Biochemist: The target is a Streptomyces protein of peptidase inhibitor family I36: MAGKVHVFTGKDYNGASADLEVGTYNLGDGTGSVGNDSITSVKVEPGYQVTLYKDRDCQGNSQTFLYNVPLLPNGLNDTVSSVKVEPLPEPPADSEEVIFIQPPAIMG

The starting binder is a nanobody: EVQLVESGGGLVQAGGSLRLFCAASGFTISGYVMAWLRQAPGKRREWVALISDTGEPRYADSVKDRFTISRDNAKNTVSLQMNSLKPEDTAIYFCARLDNSYWDLWGQGTQVTVSS

Structure prediction before any mutation:
Amino acid sequence: MAGKVHVFTGKDYNGASADLEVGTYNLGDGTGSVGNDSITSVKVEPGYQVTLYKDRDCQGNSQTFLYNVPLLPNGLNDTVSSVKVEPLPEPPADSEEVIFIQPPAIMG
Amino acid sequence: EVQLVESGGGLVQAGGSLRLFCAASGFTISGYVMAWLRQAPGKRREWVALISDTGEPRYADSVKDRFTISRDNAKNTVSLQMNSLKPEDTAIYFCARLDNSYWDLWGQGTQVTVSS
Repeated sequence: MAGKVHVFTGKDYNGASADLEVGTYNLGDGTGSVGNDSITSVKVEPGYQVTLYKDRDCQGNSQTFLYNVPLLPNGLNDTVSSVKVEPLPEPPADSEEVIFIQPPAIMG
Repeated sequence: EVQLVESGGGLVQAGGSLRLFCAASGFTISGYVMAWLRQAPGKRREWVALISDTGEPRYADSVKDRFTISRDNAKNTVSLQMNSLKPEDTAIYFCARLDNSYWDLWGQGTQVTVSS
């Protein structure tokens, strides 16, 4: 299946759809039959997240989902104008006190 | 005041199984996406499994079909059943909370060592 996030104009993953790779999208600009203010449901592939914005260019009120949403919440359903698709945030590397008990070899 | 505490790690031979436990205190796990991350020596910390607030699990490809994440909201715990363990699963395993696209809480970790 192409894309990391799949957006649909109907509930329960029905209606017209578009498959989105990592990136930002203004709906109606190259998103096929999925236009502005039309998204009703989304599927999110494991390891990714989608942020749905009420205004274009990833502006305005937004909500982020890490899982499939068969019907967007009332305040967001049919109001989405732009979409950001990202991998899950990278967990902190070594940060937050991960102590390496074995010291580096002093030979070096 | 809020914390996650992992347990259940240890040394196991390849092909074996372990079950990790995570106890949350200072907050209730209801409403949060919870996860297991791991970090092998010299490698970046990576997500392994996550479970939605409604119980939907997701897995990294490297552990799919071998690991099972579960949550018990009544006991405020998350667990990870690890089967068919391989040496490449050797890592420190961390229980974590994901809040609004942030890994904003994790524990000290529990060591899992898989010998060949």

Numbering each chain sequentially, without an antibody scheme, where do they meet?

Structural biologist: Mostly on the target's loops, at Pro46 and Gly47, Leu66 to Asn68, and a proline-rich stretch from Leu88 to Pro92, with Gln49 on a strand. The nanobody contacts them through its framework, CDR2 and CDR3. Nothing here is measured in a lab: structures and outcomes alike are computed.

Biochemist: In which direction do Arg58 to Ser in the nanobody's CDR2, with Leu98 to Tyr and Tyr102 to Ala in CDR3, push predicted binding?

Structural biologist: Upward, making this the baseline. Ser58 gives up arginine's hydrogen bonds to the target's Val44 backbone and Asn68. Tyr98 keeps leucine's packing on target Leu66 and Pro89 and replaces the binder's Ser101 as hydrogen-bond partner to Gln49. Position 102 only grazes the target either way. The pose shifts, bringing the binder's Leu50 onto Leu66 and its Glu56 onto Tyr67. No single substitution can take the credit.

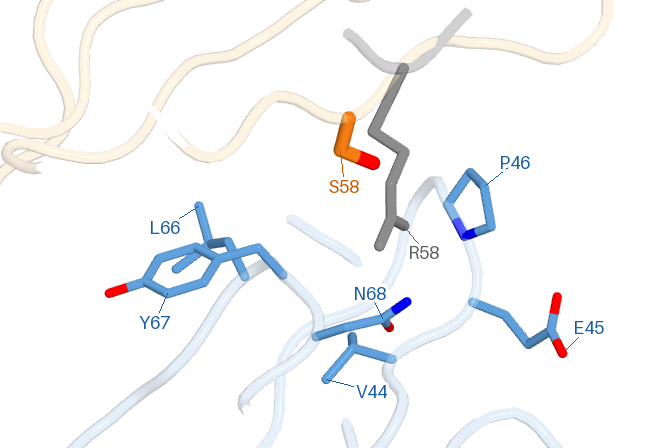
Arg58 to Ser near target Pro46, Tyr67 and Asn68, with the old side chain gray, the new one orange and target residues blue. The close-ups each come from a single predicted structure, whose polar contacts are dashed; the text counts only contacts that most of the models share.

Biochemist: Does Leu50 to Ile, in CDR2, gain or lose affinity against that baseline?

Structural biologist: It loses a great deal of predicted affinity, and no reliable pose emerges. Leu50 rests on the target's Leu66 and Leu88. Isoleucine is equally hydrophobic but branches nearer the backbone, so shape probably matters here.

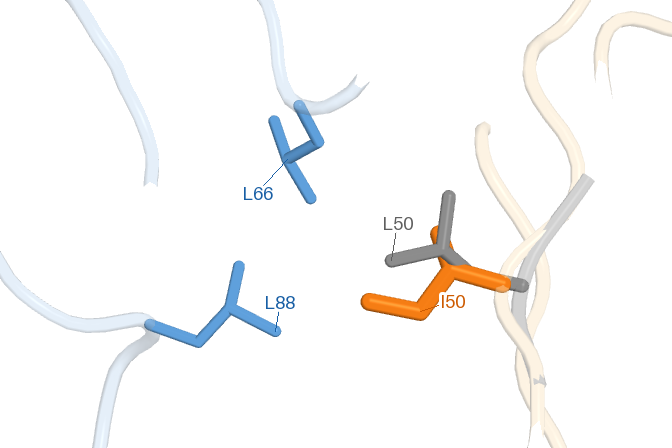
Leu50 to Ile, overlaid on the earlier pose beside target Leu66 and Leu88.

Biochemist: How does Tyr59 to Phe, also in CDR2, look for binding?

Structural biologist: Unremarkable, with predicted binding about unchanged, so Tyr59 stays. Either ring just brushes target Pro46, suggesting the hydroxyl contributes little. A new salt bridge from the binder's Arg45 to target Asp94 brings no evident benefit.

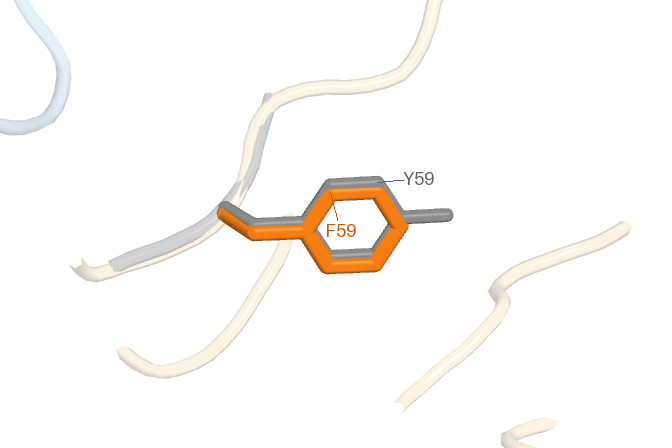
Tyr59 to Phe, with no target residue close enough to draw.

Biochemist: Do Ser58 to Thr, Tyr98 to Gly and Ser101 to Lys leave the target bound more firmly?

Structural biologist: No, far less firmly in the prediction, with no dependable pose. Both serines were marginal contacts, whereas glycine removes the ring lying on target Leu66 and Pro89. That is a plausible cause, though the substitutions can't be separated.

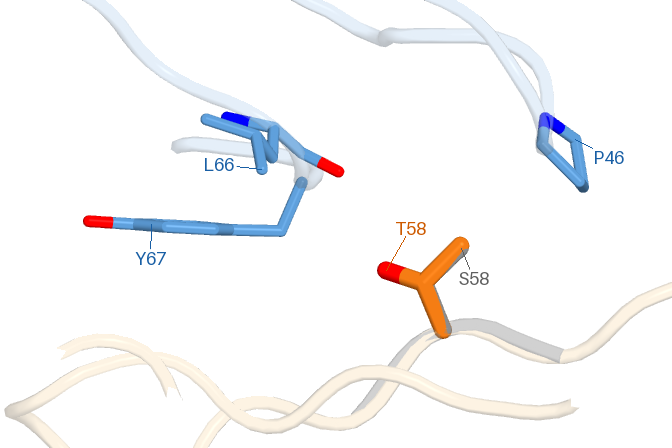
Ser58 to Thr, overlaid on the earlier pose near target Pro46, Leu66 and Tyr67.

Biochemist: Does Ala102 to Gly outperform the baseline?

Structural biologist: No, it is predicted to underperform. Both residues only skim target Pro89, but the pose moves and the binder's Leu50 loses target Leu88. Glycine here may loosen CDR3 enough to disturb packing elsewhere.

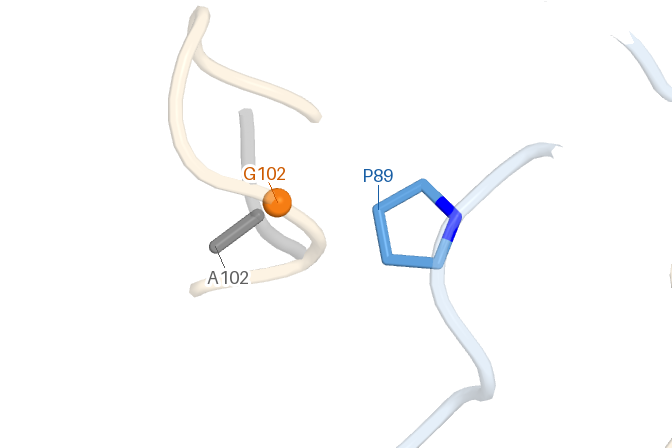
Ala102 to Gly beside target Pro89.

Biochemist: Tell me what Val33 to Leu in CDR1, with Ser58 to Asp and Ser101 to Arg, does to affinity.

Structural biologist: It lowers predicted affinity sharply, leaving no trustworthy pose. All three original residues sit at the contact's edge, Val33 near target Leu66 and Tyr67. Added bulk or charge may fit poorly there, but I can't say which substitution is responsible.

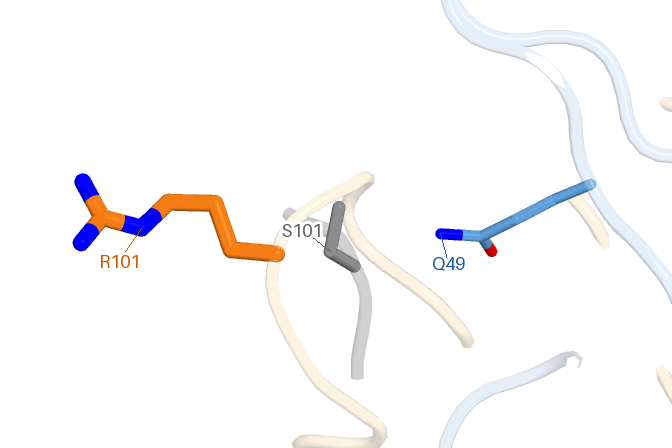
Ser101 to Arg, overlaid on the earlier pose near target Gln49.

Biochemist: Which way does binding move with Leu50 to Val, Ser52 to Thr and Tyr98 to Gln?

Structural biologist: Downward, by prediction, and the pose is uncertain. Valine shortens the side chain that reached target Leu66 and Leu88, threonine adds a methyl where Ser52 met Tyr67, and glutamine can hydrogen-bond but lacks a ring to lay on Pro89. Any of these could contribute.

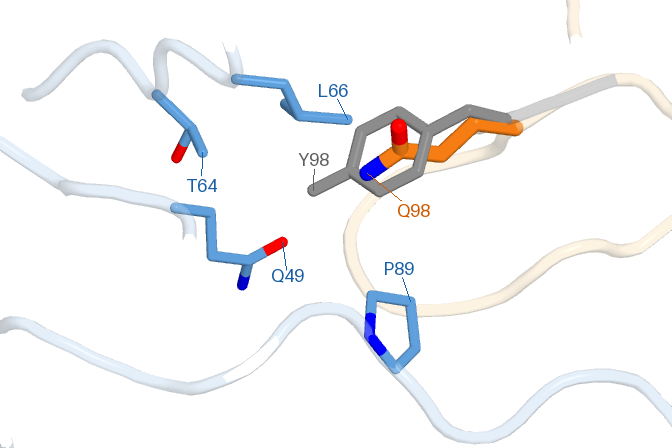
Tyr98 to Gln, overlaid on the earlier pose among target Gln49, Leu66 and Pro89.

Biochemist: Does Tyr98 to Trp alone gain or lose affinity?

Structural biologist: It loses predicted affinity, and the model can't place it with confidence. Being aromatic is apparently not enough. The larger indole may not fit where tyrosine lies among the target's Gln49, Leu66 and Pro89.

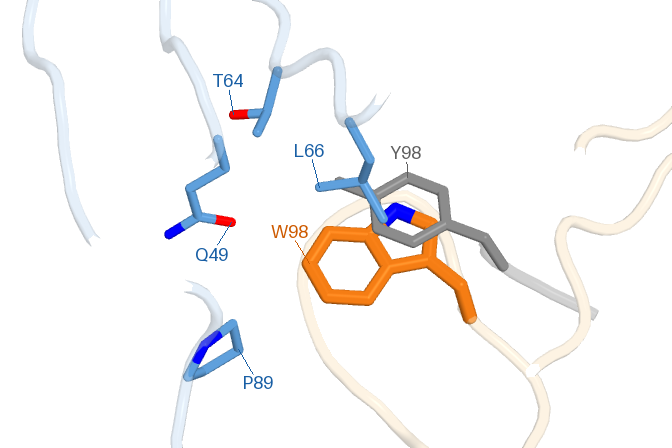
Tyr98 to Trp near target Gln49, Thr64, Leu66 and Pro89.

Biochemist: How does Asp53 to Pro, in CDR2, look?

Structural biologist: Promising: predicted binding improves, and this becomes the baseline. Aspartate had no consistent contact, while proline packs against target Tyr67, as does the binder's Val33 in the adjusted pose. Proline pairs well with aromatic rings and restricts the backbone, so it may help through packing, loop shape or both.

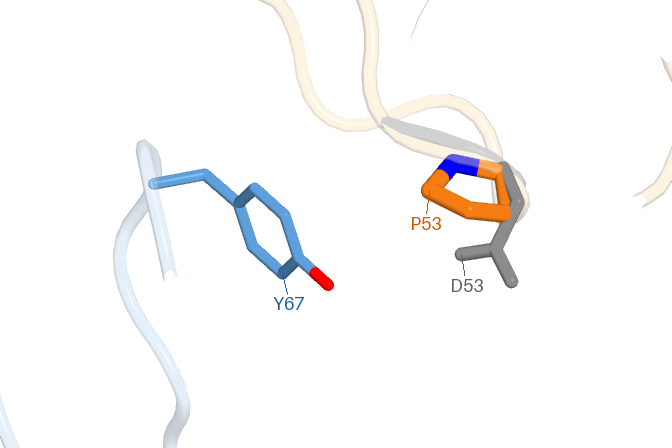
Asp53 to Pro beside target Tyr67, with the old binder overlaid on the new pose.

Biochemist: Is the target held more firmly with Tyr98 to Val and Trp103 to Val, both in CDR3?

Structural biologist: No, the predicted hold is much weaker. Trp103 packed on target Leu88, Pro89 and Pro91 and hydrogen-bonded to Pro89's backbone; valine there makes no lasting contact. The binder's Val98 keeps only Leu66. The nanobody shifts and its Glu56 finds target Tyr13 and Asn68, which seems poor compensation for two lost rings.

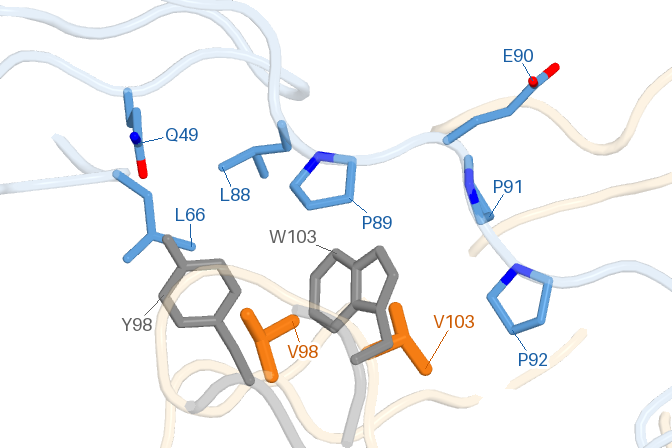
Trp103 to Val and Tyr98 to Val near target Leu66, Leu88, Pro89 and Pro91.

Biochemist: Does reverting Ser58 to Arg and Tyr98 to Leu outperform the baseline?

Structural biologist: No, it underperforms in the prediction. Arg58 regains its hydrogen bonds to target Val44 and Asn68, and Ser101 its bond to Gln49. But Leu98 hardly reaches target Leu66, and the shifted pose costs the binder's Leu50 both leucine partners and its Glu56 the contact with Tyr67. I infer that this packing is worth more than those bonds.

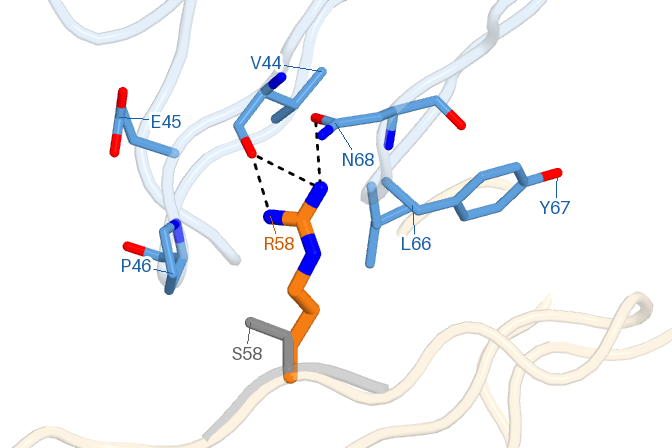
Ser58 to Arg near target Val44, Pro46 and Asn68, with the old binder overlaid on the new pose.

Biochemist: What does Leu50 to Arg with Tyr98 to Trp do to affinity?

Structural biologist: It lowers it greatly, according to the model, which finds no convincing pose. Trp98 was already unfavorable alone, and arginine brings a charge to the target's nonpolar Leu66 and Leu88, probably compounding the problem.

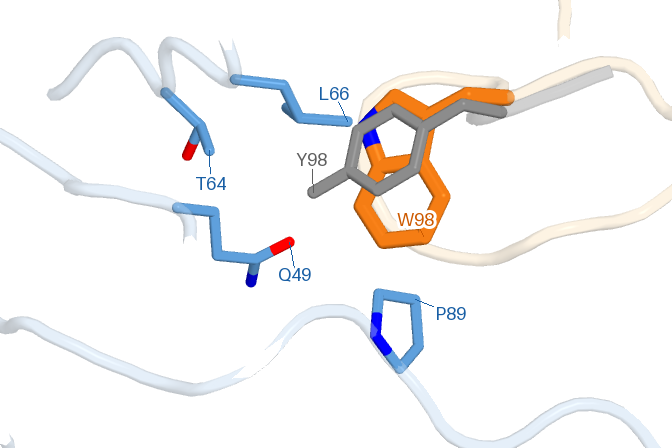
Tyr98 to Trp, overlaid on the earlier pose near target Gln49, Leu66 and Pro89.

Biochemist: In which direction does Trp103 to Phe push binding?

Structural biologist: Steeply downward in the prediction, without a settled pose. Phenylalanine offers less surface to target Leu88, Pro89 and Pro91, and lacks the indole NH that can donate a hydrogen bond to a backbone carbonyl. Size, the donor or both seem necessary.

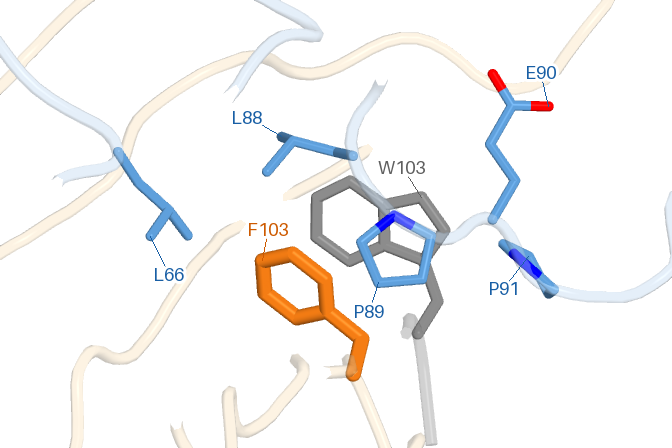
Trp103 to Phe near target Leu88, Pro89 and Pro91.

Biochemist: Does the design with Tyr98 to Asn and Ser101 to Arg gain or lose affinity?

Structural biologist: It is predicted to lose heavily, and its placement is unreliable. Asparagine is probably too short and polar to cover target Leu66 and Pro89, while arginine may crowd the area by Gln49. Their shares are unknown.

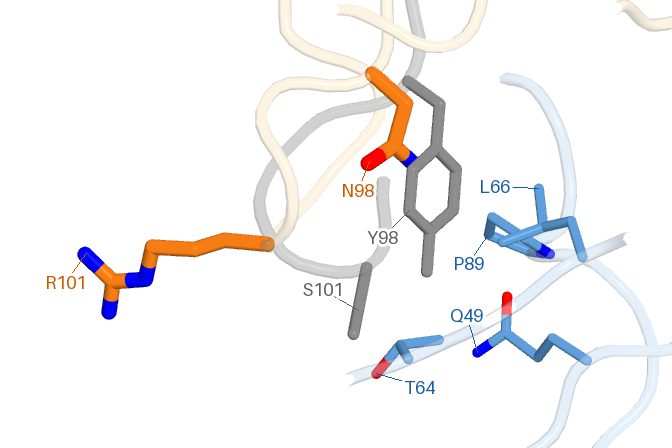
Tyr98 to Asn and Ser101 to Arg, overlaid on the earlier pose near target Gln49, Leu66 and Pro89.

Biochemist: How does Leu50 to Ser look?

Structural biologist: Poor; predicted binding deteriorates. Serine loses both target leucines, the pose moves, and the binder's Glu56 leaves Tyr67. Yet the penalty is smaller than isoleucine's on an earlier baseline, so an empty space may be more tolerable than an ill-fitting shape.

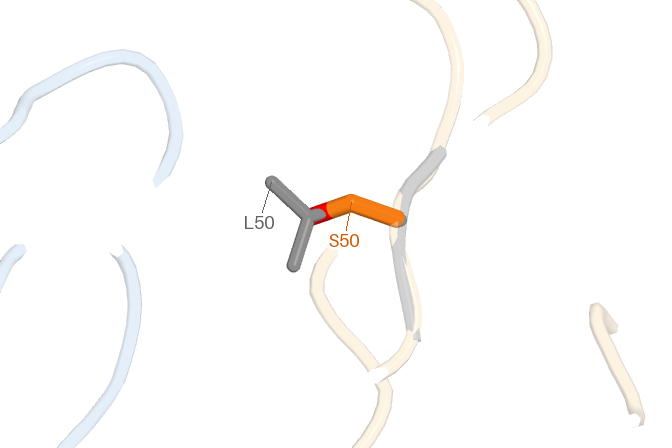
Leu50 to Ser, with no target residue close enough to draw.

Biochemist: Do Tyr98 to Leu and Trp103 to Val leave the target bound more firmly?

Structural biologist: No, far less firmly, as modelled. Val103 again has no stable contact, and Leu98 only brushes target Leu66 and Leu88. The binder's Leu50 slides off those leucines onto Pro46. Aliphatic side chains seem unable to replace the two rings around target Pro89.

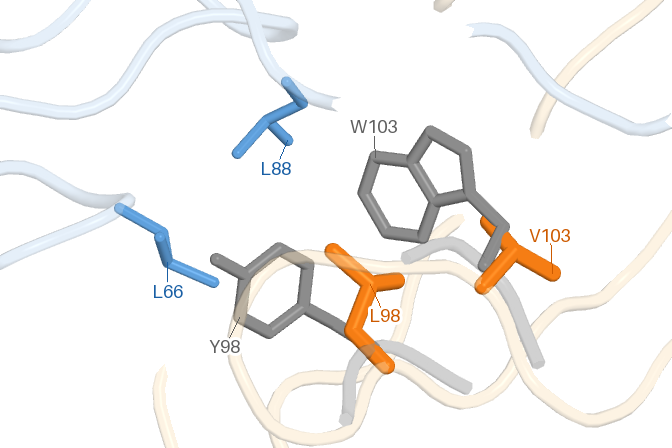
Trp103 to Val and Tyr98 to Leu near target Leu66 and Leu88, with the old binder overlaid on the new pose.

Biochemist: Does Tyr59 to Arg with Ser101 to Gly outperform the baseline?

Structural biologist: Yes, it is predicted to, and both substitutions are kept. Arg59 skims target Pro46 as tyrosine did, and Gly101 remains a slight contact with Pro89. The pose shifts and Tyr98 loses its hydrogen bond to target Gln49, so that bond appears dispensable. The contacts don't explain the gain, and neither substitution is isolated.

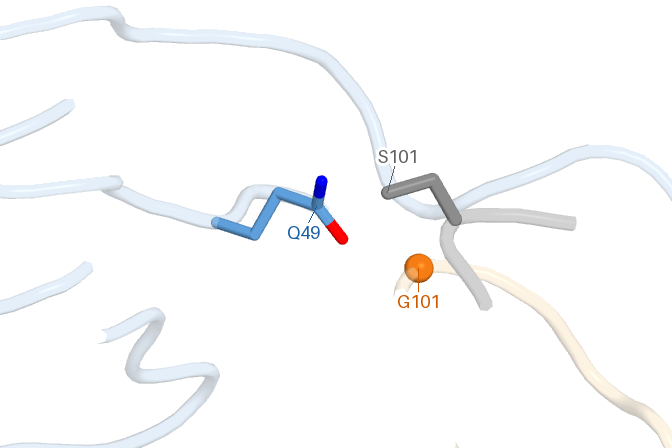
Ser101 to Gly near target Gln49.

Biochemist: Tell me what Ile29 to Phe, in CDR1, does to affinity.

Structural biologist: It raises predicted affinity and gives a new baseline. Neither residue contacts the target consistently, and Pro53 even loses its packing on target Tyr67. Phenylalanine might support the loops from within the nanobody, but the contacts offer no explanation.

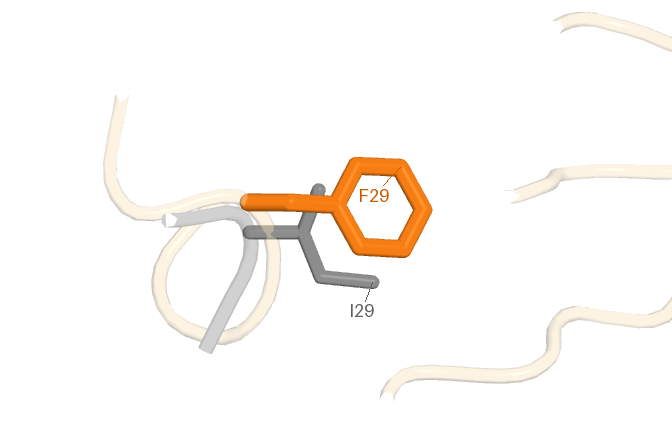
Ile29 to Phe, with no target residue close enough to draw.

Biochemist: On this baseline, which way does Leu50 to Ile push binding?

Structural biologist: Far downward again, by prediction. This time there is a pose to inspect: it shifts, and isoleucine keeps target Leu66 but misses Leu88. That supports the idea that leucine's shape lets it bridge both.

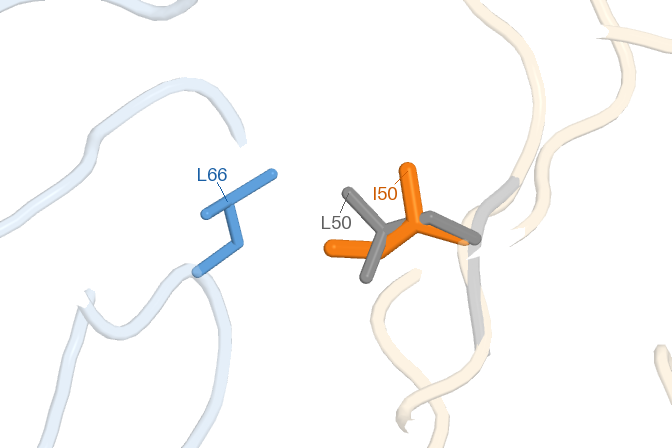
Leu50 to Ile beside target Leu66, with the old binder overlaid on the new pose.

Biochemist: Which design is best overall?

Structural biologist: The one combining Ile29 to Phe, Asp53 to Pro, Arg58 to Ser, Tyr59 to Arg, Leu98 to Tyr, Ser101 to Gly and Tyr102 to Ala. It has a confidently modelled interface and is predicted to bind far better than the start: EVQLVESGGGLVQAGGSLRLFCAASGFTFSGYVMAWLRQAPGKRREWVALISPTGEPSRADSVKDRFTISRDNAKNTVSLQMNSLKPEDTAIYFCARYDNGAWDLWGQGTQVTVSS

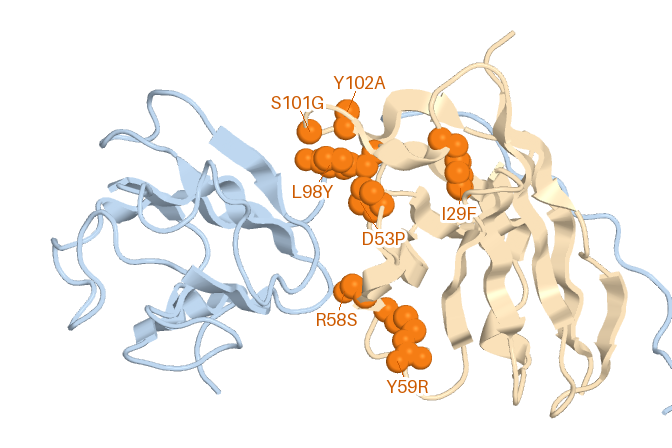
The final complex, with the target pale blue, the binder pale orange and side chains that differ from the start as orange spheres.

Biochemist: So what does this target want from a binder?

Structural biologist: The predictions favor closely fitted, largely nonpolar packing. They want leucine at binder position 50, spanning target Leu66 and Leu88; tyrosine at 98, covering Leu66 and Pro89; and tryptophan at 103, packing on Pro89 and hydrogen-bonding to its backbone. Around these, the binder's Val33, Ser52 and Glu56 meet target Tyr67. Its framework contributes too, though those positions go unvaried: Trp47 lies on target Pro46, Gly47 and Leu88, while Leu37, Arg45 and Trp106 gather on Pro91.

Pro53 and Phe29 each help in the model without a steady target contact in the final design. Small residues at 58, 101 and 102 accompany the better designs, although alanine beats glycine at 102. The predictions argue against replacing Leu50, Tyr98 or Trp103 even with close relatives, and against trading their packing for peripheral hydrogen bonds. Long, charged side chains at 101 also look risky, though they appear only alongside other substitutions.